An arginine at the edge of a helix, with a phenylalanine just before it and a leucine just after, is the most distinctive feature of this site: a positive charge set among greasy neighbors. It belongs to the chi subunit of DNA polymerase III from a Gammaproteobacteria bacterium, part of the bacterial replication machinery. The binder is a nanobody, a single antibody domain whose three loops, CDR1 to CDR3, do most of the touching. Structures and binding effects alike are calculated here, not measured.

Target sequence: MSKVDFYILKSSGNSYRNRFACRLTEKAFRLNYSILIKTPNQKVSNEIDTLLWTFRHESFLPHEIVDDNTSKTESPITVSHSKKNPIAADLLINLSEAMPKEHKKFSRIAEIVISDDEAIKKSRQRYIEYRETGHTIKHHKI

Starting nanobody: QVQLQESGGGLVQAGGSLRLSCAASGSTFDRYWIGWYRQAPGKQREFVAISSASYAFYAGSVKGRFTISRDNAKNTVYLQMNSLEPEDTAVYYCNVWGYRDTYWGQGTQVTVSA

Here is the predicted structure of the unmutated complex.
């Protein structure tokens, strides 16, 4: 049974969201997870890629951006804005407003939601779909 | 406390092979990511390969030439390096991603001559 954690941020800023995603990624990686970070577009993927390298002095977290041409991952941490079926991972971190494709195949999903009325509204639609497909859901106010 | 010791570096001609070892003392590896990184003079340290009990991943520049493997009974991780190129010349480090801390070895020099 896969679990979904919603992280409801007090901030409306994308910078805070992106930094939180990096901290969660490192924590999960150290707990032996492989991670896919799903982003809405290439701009956010590039921001996450840069931030994963720099958010902690000499982080050395092994990661890569994957695109539609990637057949096999080269890192345990991947960043993707692809619309195709996702690369397999233990944890999906969703930074997009879209419902993740094949979400049932992930044992853990983290939904990161900024304090923005439209983002919150769209996140409620994803919550309903997760619940209706049998995910166990937990909320965290950050 | 985890202590790491790399060995197996040296000088080799292009096209040759080396096998690096990373032996741990003080704790077991079996729950952690164990990685190989390298640093050439004047460059930033870069990812080479990483392994857990279930997975192995490789940087694109070494995929197909390098193989990471583990011997959990000996608390040792290996990096088999084949088809070596001068661009592979670097100090090679192993690391262990502990729960809160990352542990590094002292490094072993690999030099690939043309």
């Amino acid at each position: 049974m896969s679990k979904v954690d919603f992280y409801i941020l007090k901030s409306s800023g994308n910078s805070y969201r992106n930094r939180f995603a990096c901290r969660l990624t490192e924590k999960a990686f150290r707990l032996n997870y492989s991670i896919l970070i799903k982003t809405p577009n290439q701009k956010v993927s590039n921001e996450i890629d840069t931030l994963l390298w720099t958010f902690r002095h000499e982080s050395f977290l092994p990661h890569e951006i994957v695109d539609d041409n990637t057949s096999k991952t080269e890192s345990p941490i991947t960043v993707s804005h692809s619309k195709k079926n996702p690369i397999a991972a233990d944890l999906l971190i969703n930074l997009s407003e879209a419902m993740p494709k094949e979400h049932k195949k992930f044992s853990r999903i983290a939904e990161i939601v900024i304090s923005d009325d439209e983002a919150i509204k769209k996140s409620r639609q994803r919550y309903i779909e997760y619940r209706e497909t049998g995910h166990t859901i937990k909320h965290h106010k950050i | 406390q985890v202590q790491l010791q790399e060995s197996g570096g040296g000088l080799v001609q292009a096209g040759g092979s080396l096998r690096l070892s990373c032996a741990a003392s003080g704790s077991t590896f079996d729950r952690y990511w164990i990685g190989w990184y390298r640093q050439a003079p004047g460059k930033q340290r870069e990812f080479v390969a990483i392994s857990s009990a279930s997975y192995a991943f490789y940087a694109g520049s070494v995929k197909g030439r390098f193989t990471i493997s583990r011997d959990n009974a000996k608390n040792t991780v290996y990096l088999q390096m084949n088809s070596l190129e001068p661009e592979d010349t670097a100090v090679y480090y192993c690391n262990v991603w502990g729960y809160r801390d990352t542990y590094w070895g002292q490094g072993t020099q690999v030099t690939v001559s043309a």

Numbering runs sequentially along each chain as shown. The arginine is target R30, between F29 and L31. In the starting model, binder CDR3 wraps around it: G98 and D101 hydrogen-bond to it through their backbones, and T102 through its side chain. Binder W97 covers F29, R30, F60 and L61 of the target. From CDR1, W33 lies against F29 and P76, while in CDR2, I50 touches F29 and P62, and F57 rests on E74, S75 and P76. Framework residues Y37, R45, F47 and W104 add contacts around target F60 and P62. This nanobody is the first template, the design against which each candidate is compared until a better one replaces it.

The first candidate carries two mutations, Y to L at position 55 in CDR2 and Y to F at position 99 in CDR3. Together they bring a large predicted loss, and the template stays. In the template, Y55 has no lasting contact with the target and Y99 lies against L31. The model finds no trustworthy placement for either new side chain, so the contacts do not explain the drop. Both mutations remove a polar hydroxyl, but the pair cannot be separated.

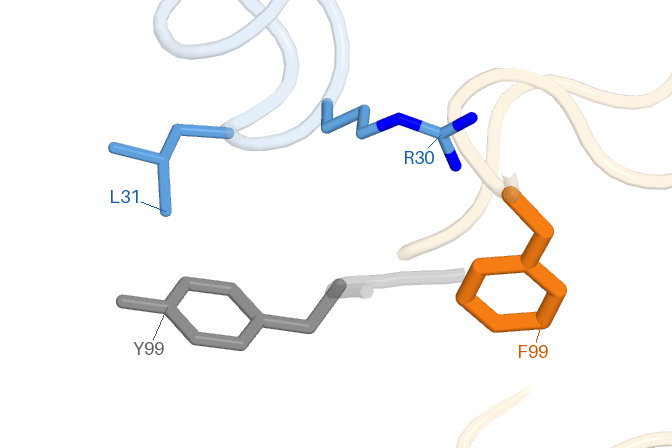
Y to F at position 99, old side chain gray and new one orange, laid onto the template's pose beside target residues R30 and L31 in blue. Dashes in these pictures mark polar contacts in a single prediction; only those that persist from model to model count as bonds in the text.

The next candidate pairs F to L at position 57 in CDR2 with W to Y at position 97 in CDR3. It is expected to reduce affinity sharply, so the template is kept. F57 covers E74, S75 and P76, and W97 spans F29, R30, F60 and L61. Neither replacement is placed reliably. Both are smaller, and lost contact area is a plausible reason, though the blame cannot be divided between them.

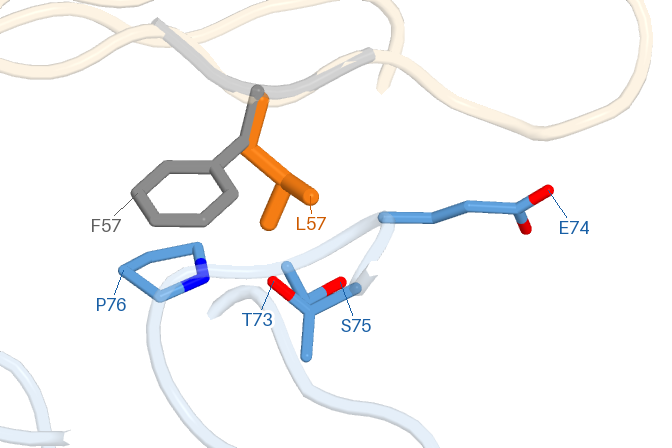
F to L at position 57, laid onto the template's pose near target residues T73, E74, S75 and P76.

Two CDR2 mutations come next: I to V at position 50 and, again, F to L at position 57. The combination is predicted to diminish binding greatly, and the template does not change. I50 sits against F29 and P62, F57 against the E74 to P76 stretch. With no dependable pose for the variant, the contacts cannot assign the loss. I to V is a small trim, whereas F to L gives up an aromatic ring, so the second change may matter more; that is only an inference.

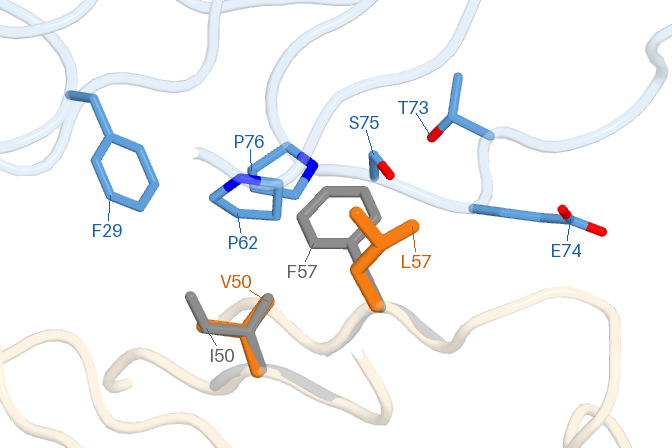
I to V at position 50 and F to L at position 57, laid onto the template's pose with target residues F29, P62, T73, E74, S75 and P76.

A single mutation follows, W to V at position 33 in CDR1. Predicted binding is about level with the template, which is retained. W33 makes a side-chain hydrogen bond to the backbone of F29 and lies against F29 and P76; V33 keeps only the contact with F29. Those losses would suggest a weaker binder, and the contacts do not show what offsets them.

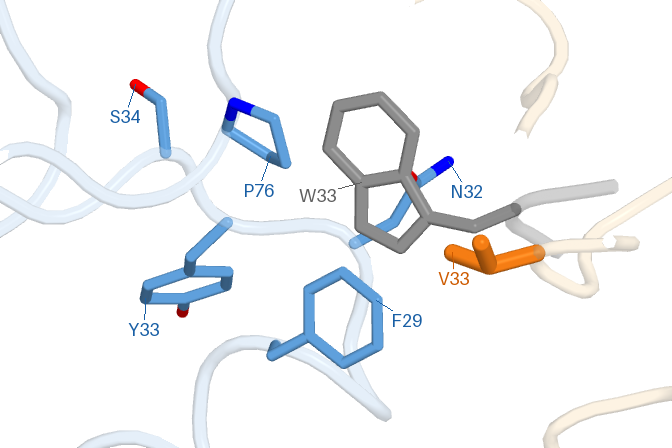
W to V at position 33, with target residues F29, N32, Y33, S34 and P76.

Position 99 returns alone, this time as Y to R. The result is a predicted gain, and this candidate becomes the new template. Y99 only lies against L31. R99 keeps that contact and adds a side-chain hydrogen bond to the backbone of R30. A long, polar side chain that can serve both neighbors probably accounts for the improvement, even with another arginine close by.

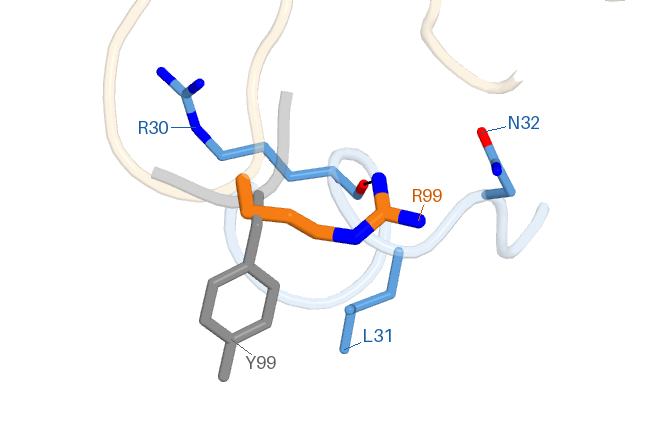
Y to R at position 99, with target residues R30, L31 and N32.

On this template, Y to D at position 55 in CDR2 is combined with D to Y at position 101 in CDR3. The pair is predicted to diminish binding by a large margin and is dropped. In the current pose Y55 hydrogen-bonds to the backbone of E74 and S75 and touches E74 and P76, while the backbone of D101 bonds to R30. The variant has no reliable pose. Placing an acidic D near the acidic E74 could plausibly cause repulsion, but the change at 101 may contribute just as much.

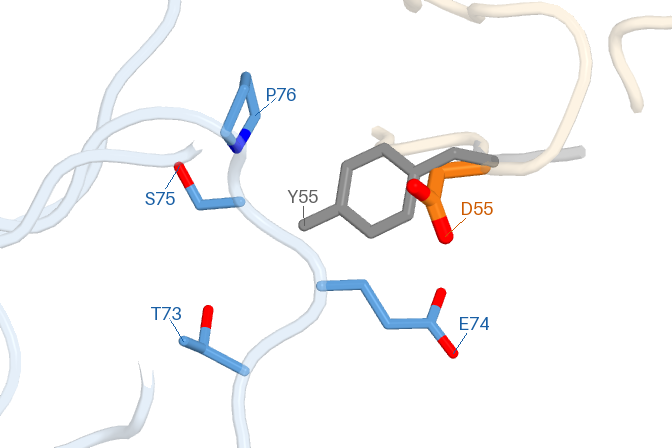
Y to D at position 55, laid onto the template's pose near target residues T73, E74, S75 and P76.

The next candidate changes only position 98 in CDR3, from G to Y. A large predicted loss follows, and the template stands. G98 has no side chain and offers its backbone to R30 in a hydrogen bond. No convincing pose emerges for Y98. Since this is the only mutation, the loss belongs to it, and the likely reason is size: a bulky ring where the template has only a hydrogen.

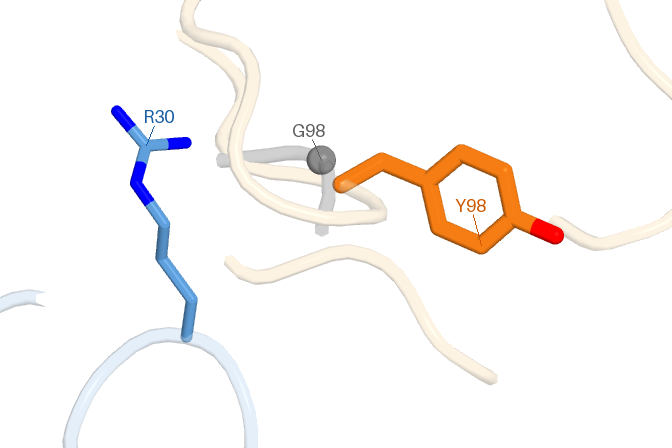
G to Y at position 98, laid onto the template's pose beside target residue R30.

Now CDR2 receives S to R at position 54 together with F to Y at position 57. The pair is predicted to boost binding, and it becomes the new template. S54 has no lasting contact, whereas R54 forms a salt bridge with D90 of the target. Y57 still covers E74, S75 and P76 but gives up contacts with H63 and E64. The whole pose shifts, W33 now reaches N32, and the backbone of G60 bonds to E74. The new pairing of opposite charges is a reasonable explanation, though the two mutations are not tested apart.

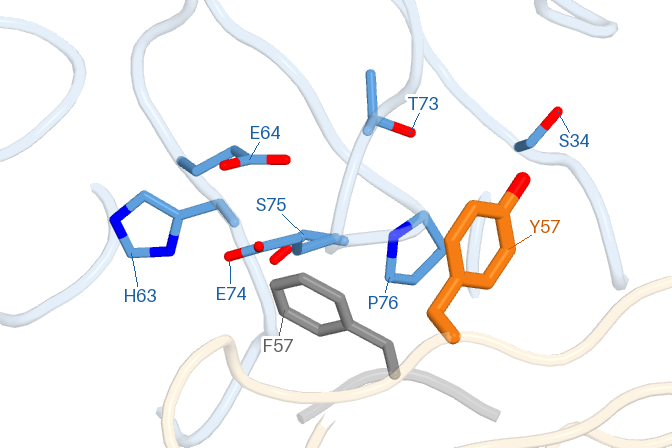
F to Y at position 57, with target residues S34, H63, E64, T73, E74, S75 and P76.

Three CDR3 mutations arrive together: W to Y at position 97, G to M at position 98 and T to V at position 102. They are expected to reduce affinity strongly, leaving the template in place. Y97 still touches F29, R30 and L61 and adds side-chain hydrogen bonds to the backbone of S59 and F60. Around R30, however, much is lost: M98 and V102 make only marginal contact, and the backbone bonds from positions 98 and 101 disappear, as does the bond from T102. This weakened polar grip on R30 is the likeliest cause, with no single mutation isolated.

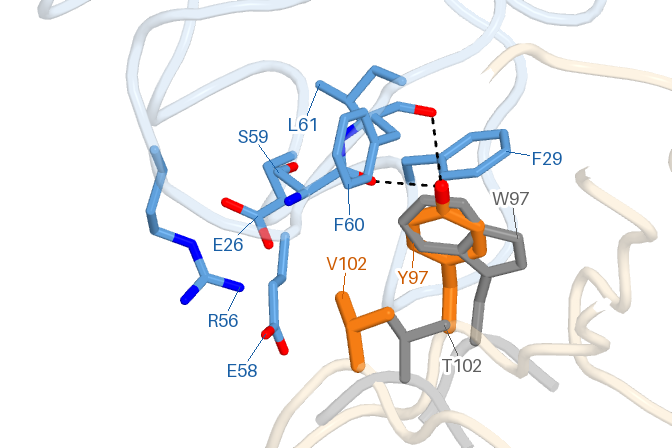
W to Y at position 97 and T to V at position 102, with target residues E26, F29, R56, E58, S59, F60 and L61.

Another triple spans CDR2 and CDR3: Y to G at position 57, A to N at position 59 and W to I at position 97. It carries a large predicted loss, and the template remains. Y57 covers E74 to P76, W97 covers F29, R30, F60 and L61, and A59 only grazes E74. The variant's pose is not trustworthy. Two aromatic side chains vanish at once, which fits a loss of contact area, but their shares are unknown.

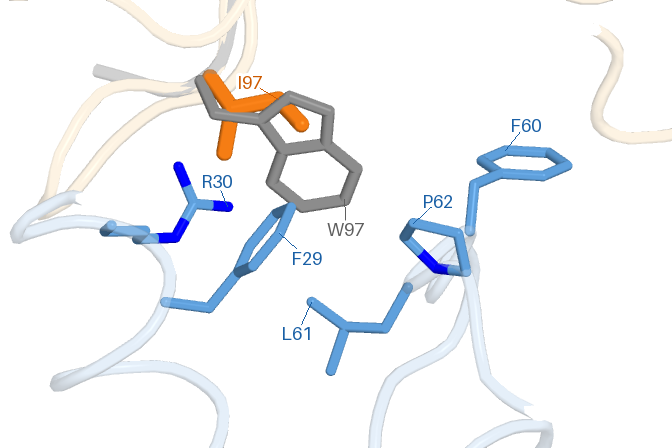
W to I at position 97, laid onto the template's pose with target residues F29, R30, F60, L61 and P62.

The following candidate takes one mutation from each loop: R to G at position 31, S to N at position 52 and W to Y at position 97. It shows a predicted gain and becomes the template. N52 hydrogen-bonds to N32 and lies against it, where S52 made only slight contact. Y97 keeps F29 and F60, gives up R30 and L61, and gains a side-chain hydrogen bond to the backbone of F60. Position 31 grazes N32 before and after. New polar bonds may outweigh the lost area, but the credit is shared.

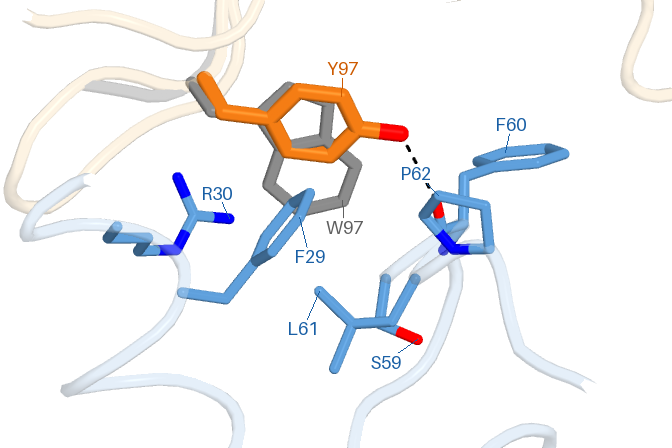
W to Y at position 97, with target residues F29, R30, S59, F60, L61 and P62.

Position 55 is next, alone, as Y to R. No real change in binding is predicted, so the template is kept. Y55 now hydrogen-bonds to D90; R55 forms a salt bridge with D90 and a hydrogen bond to S34, while framework Y37 loses its contact with F60. R54 already pairs with D90, so a second positive charge may simply add little.

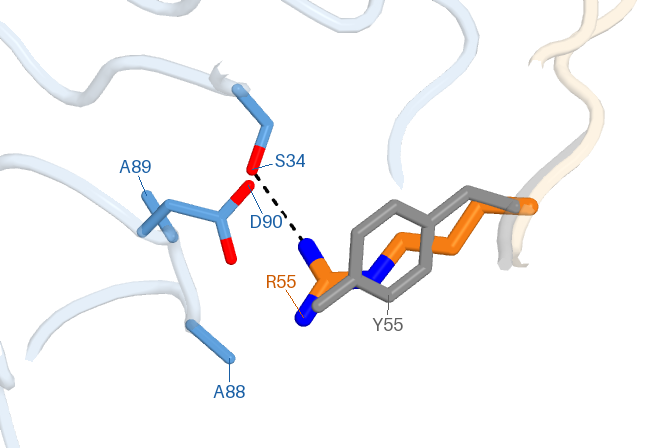
Y to R at position 55, with target residues S34, A88, A89 and D90.

Another trio follows: G to N at position 31, A to S at position 59 and G to K at position 98. It is predicted to diminish binding, and the template holds. Positions 31 and 59 touch the target only lightly either way. K98 loses the backbone bond to R30, and N52 exchanges its contacts with the N32 side for a bond to that residue's backbone. A positive K beside a positive R30 is a plausible handicap, though the mutations are not separated.

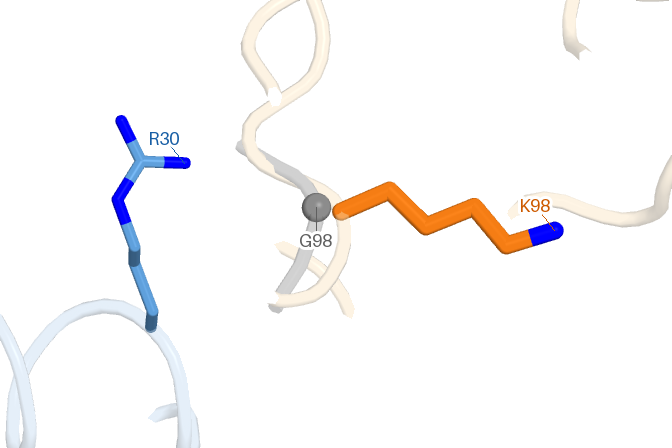
G to K at position 98, beside target residue R30.

The next set is Y to L at position 32 in CDR1, with Y to S at position 57 and A to N at position 59 in CDR2. Binding is expected to fall steeply, and the template is unchanged. S57 hydrogen-bonds to the backbone of E74 but no longer covers S75 and P76. W33 also loses its contacts with Y33 and S34. Position 32 grazes N32 throughout. The small S probably cannot replace the area of an aromatic ring, but the other mutations may share the loss.

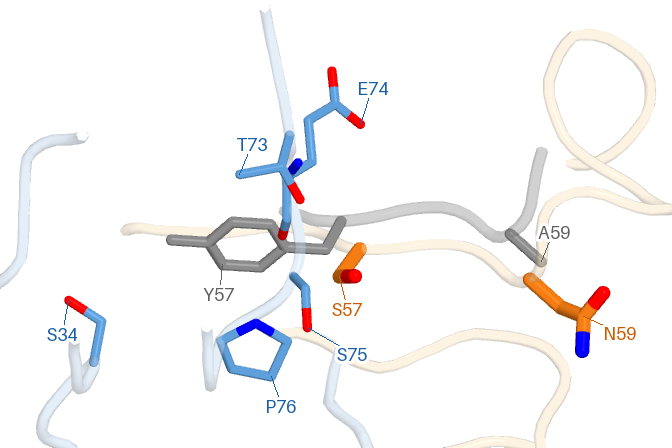
Y to S at position 57 and A to N at position 59, with target residues S34, T73, E74, S75 and P76.

The last candidate combines W to N at position 33, R to Y at position 54 and R to E at position 99. It brings a large predicted loss, and the template stands. N33 holds F29 and N32 but drops Y33, S34 and P76. Y54 has no lasting contact, so the salt bridge with D90 is gone, and E99 hardly reaches R30. Losing two positive charges that each held a polar contact fits the result, without showing which mutation costs most.

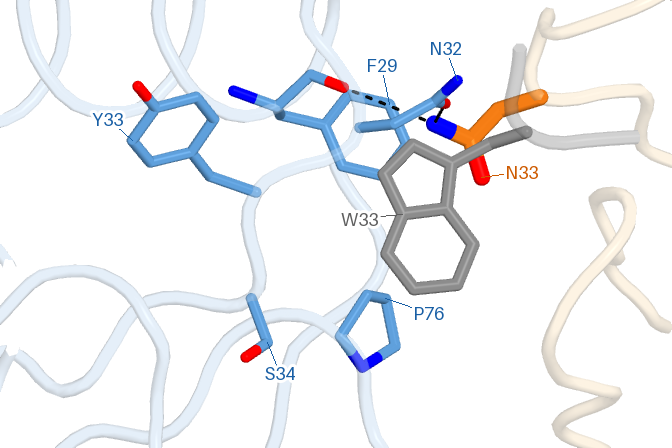
W to N at position 33, with target residues F29, N32, Y33, S34 and P76.

The best design overall is therefore the template set by the trio at positions 31, 52 and 97. It differs from the start by R31G, S52N, S54R, F57Y, W97Y and Y99R, and together these give a large predicted gain.

Final nanobody: QVQLQESGGGLVQAGGSLRLSCAASGSTFDGYWIGWYRQAPGKQREFVAISNARYAYYAGSVKGRFTISRDNAKNTVYLQMNSLEPEDTAVYYCNVYGRRDTYWGQGTQVTVSA

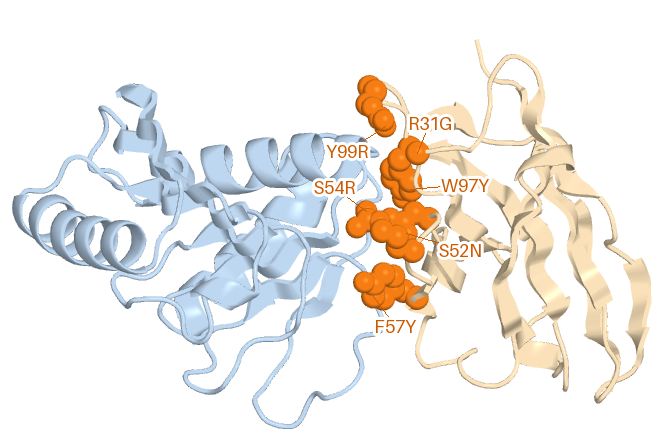
The whole final complex, target pale blue and binder pale orange, with the side chains that differ from the start shown as orange spheres.

What this target wants, as far as the predictions favor anything, is a compact CDR3 around R30. Position 98 should stay G: Y alone is costly, and M and K both appear in losing combinations without the backbone bond. Position 99 favors R, the clearest single gain, while F and E appear only in losing sets. D101 and T102 are best kept for their bonds to R30, though their replacements are never tested alone.

Around F29 and F60, position 97 favors a large aromatic. Y appears in both winning and losing sets, so its company matters; I appears only in a losing one. Position 57 also favors an aromatic against E74, S75 and P76, since L, G and S all occur in losing combinations. W33 makes many contacts in the final model, yet V matches it in the starting design, so it looks useful rather than proven essential.

On the polar side, R at position 54 suits acidic D90, and N at position 52 suits N32, each with credit shared. Position 55 tolerates Y or R, while L and D come only with losses. The framework contacts of Y37, R45, F47 and W104 with F60 and P62 are never mutated, so leaving them alone is the cautious choice. The predictions advise most clearly against bulk at position 98, and more tentatively against small side chains at 57 and acidic ones at 55 or 99.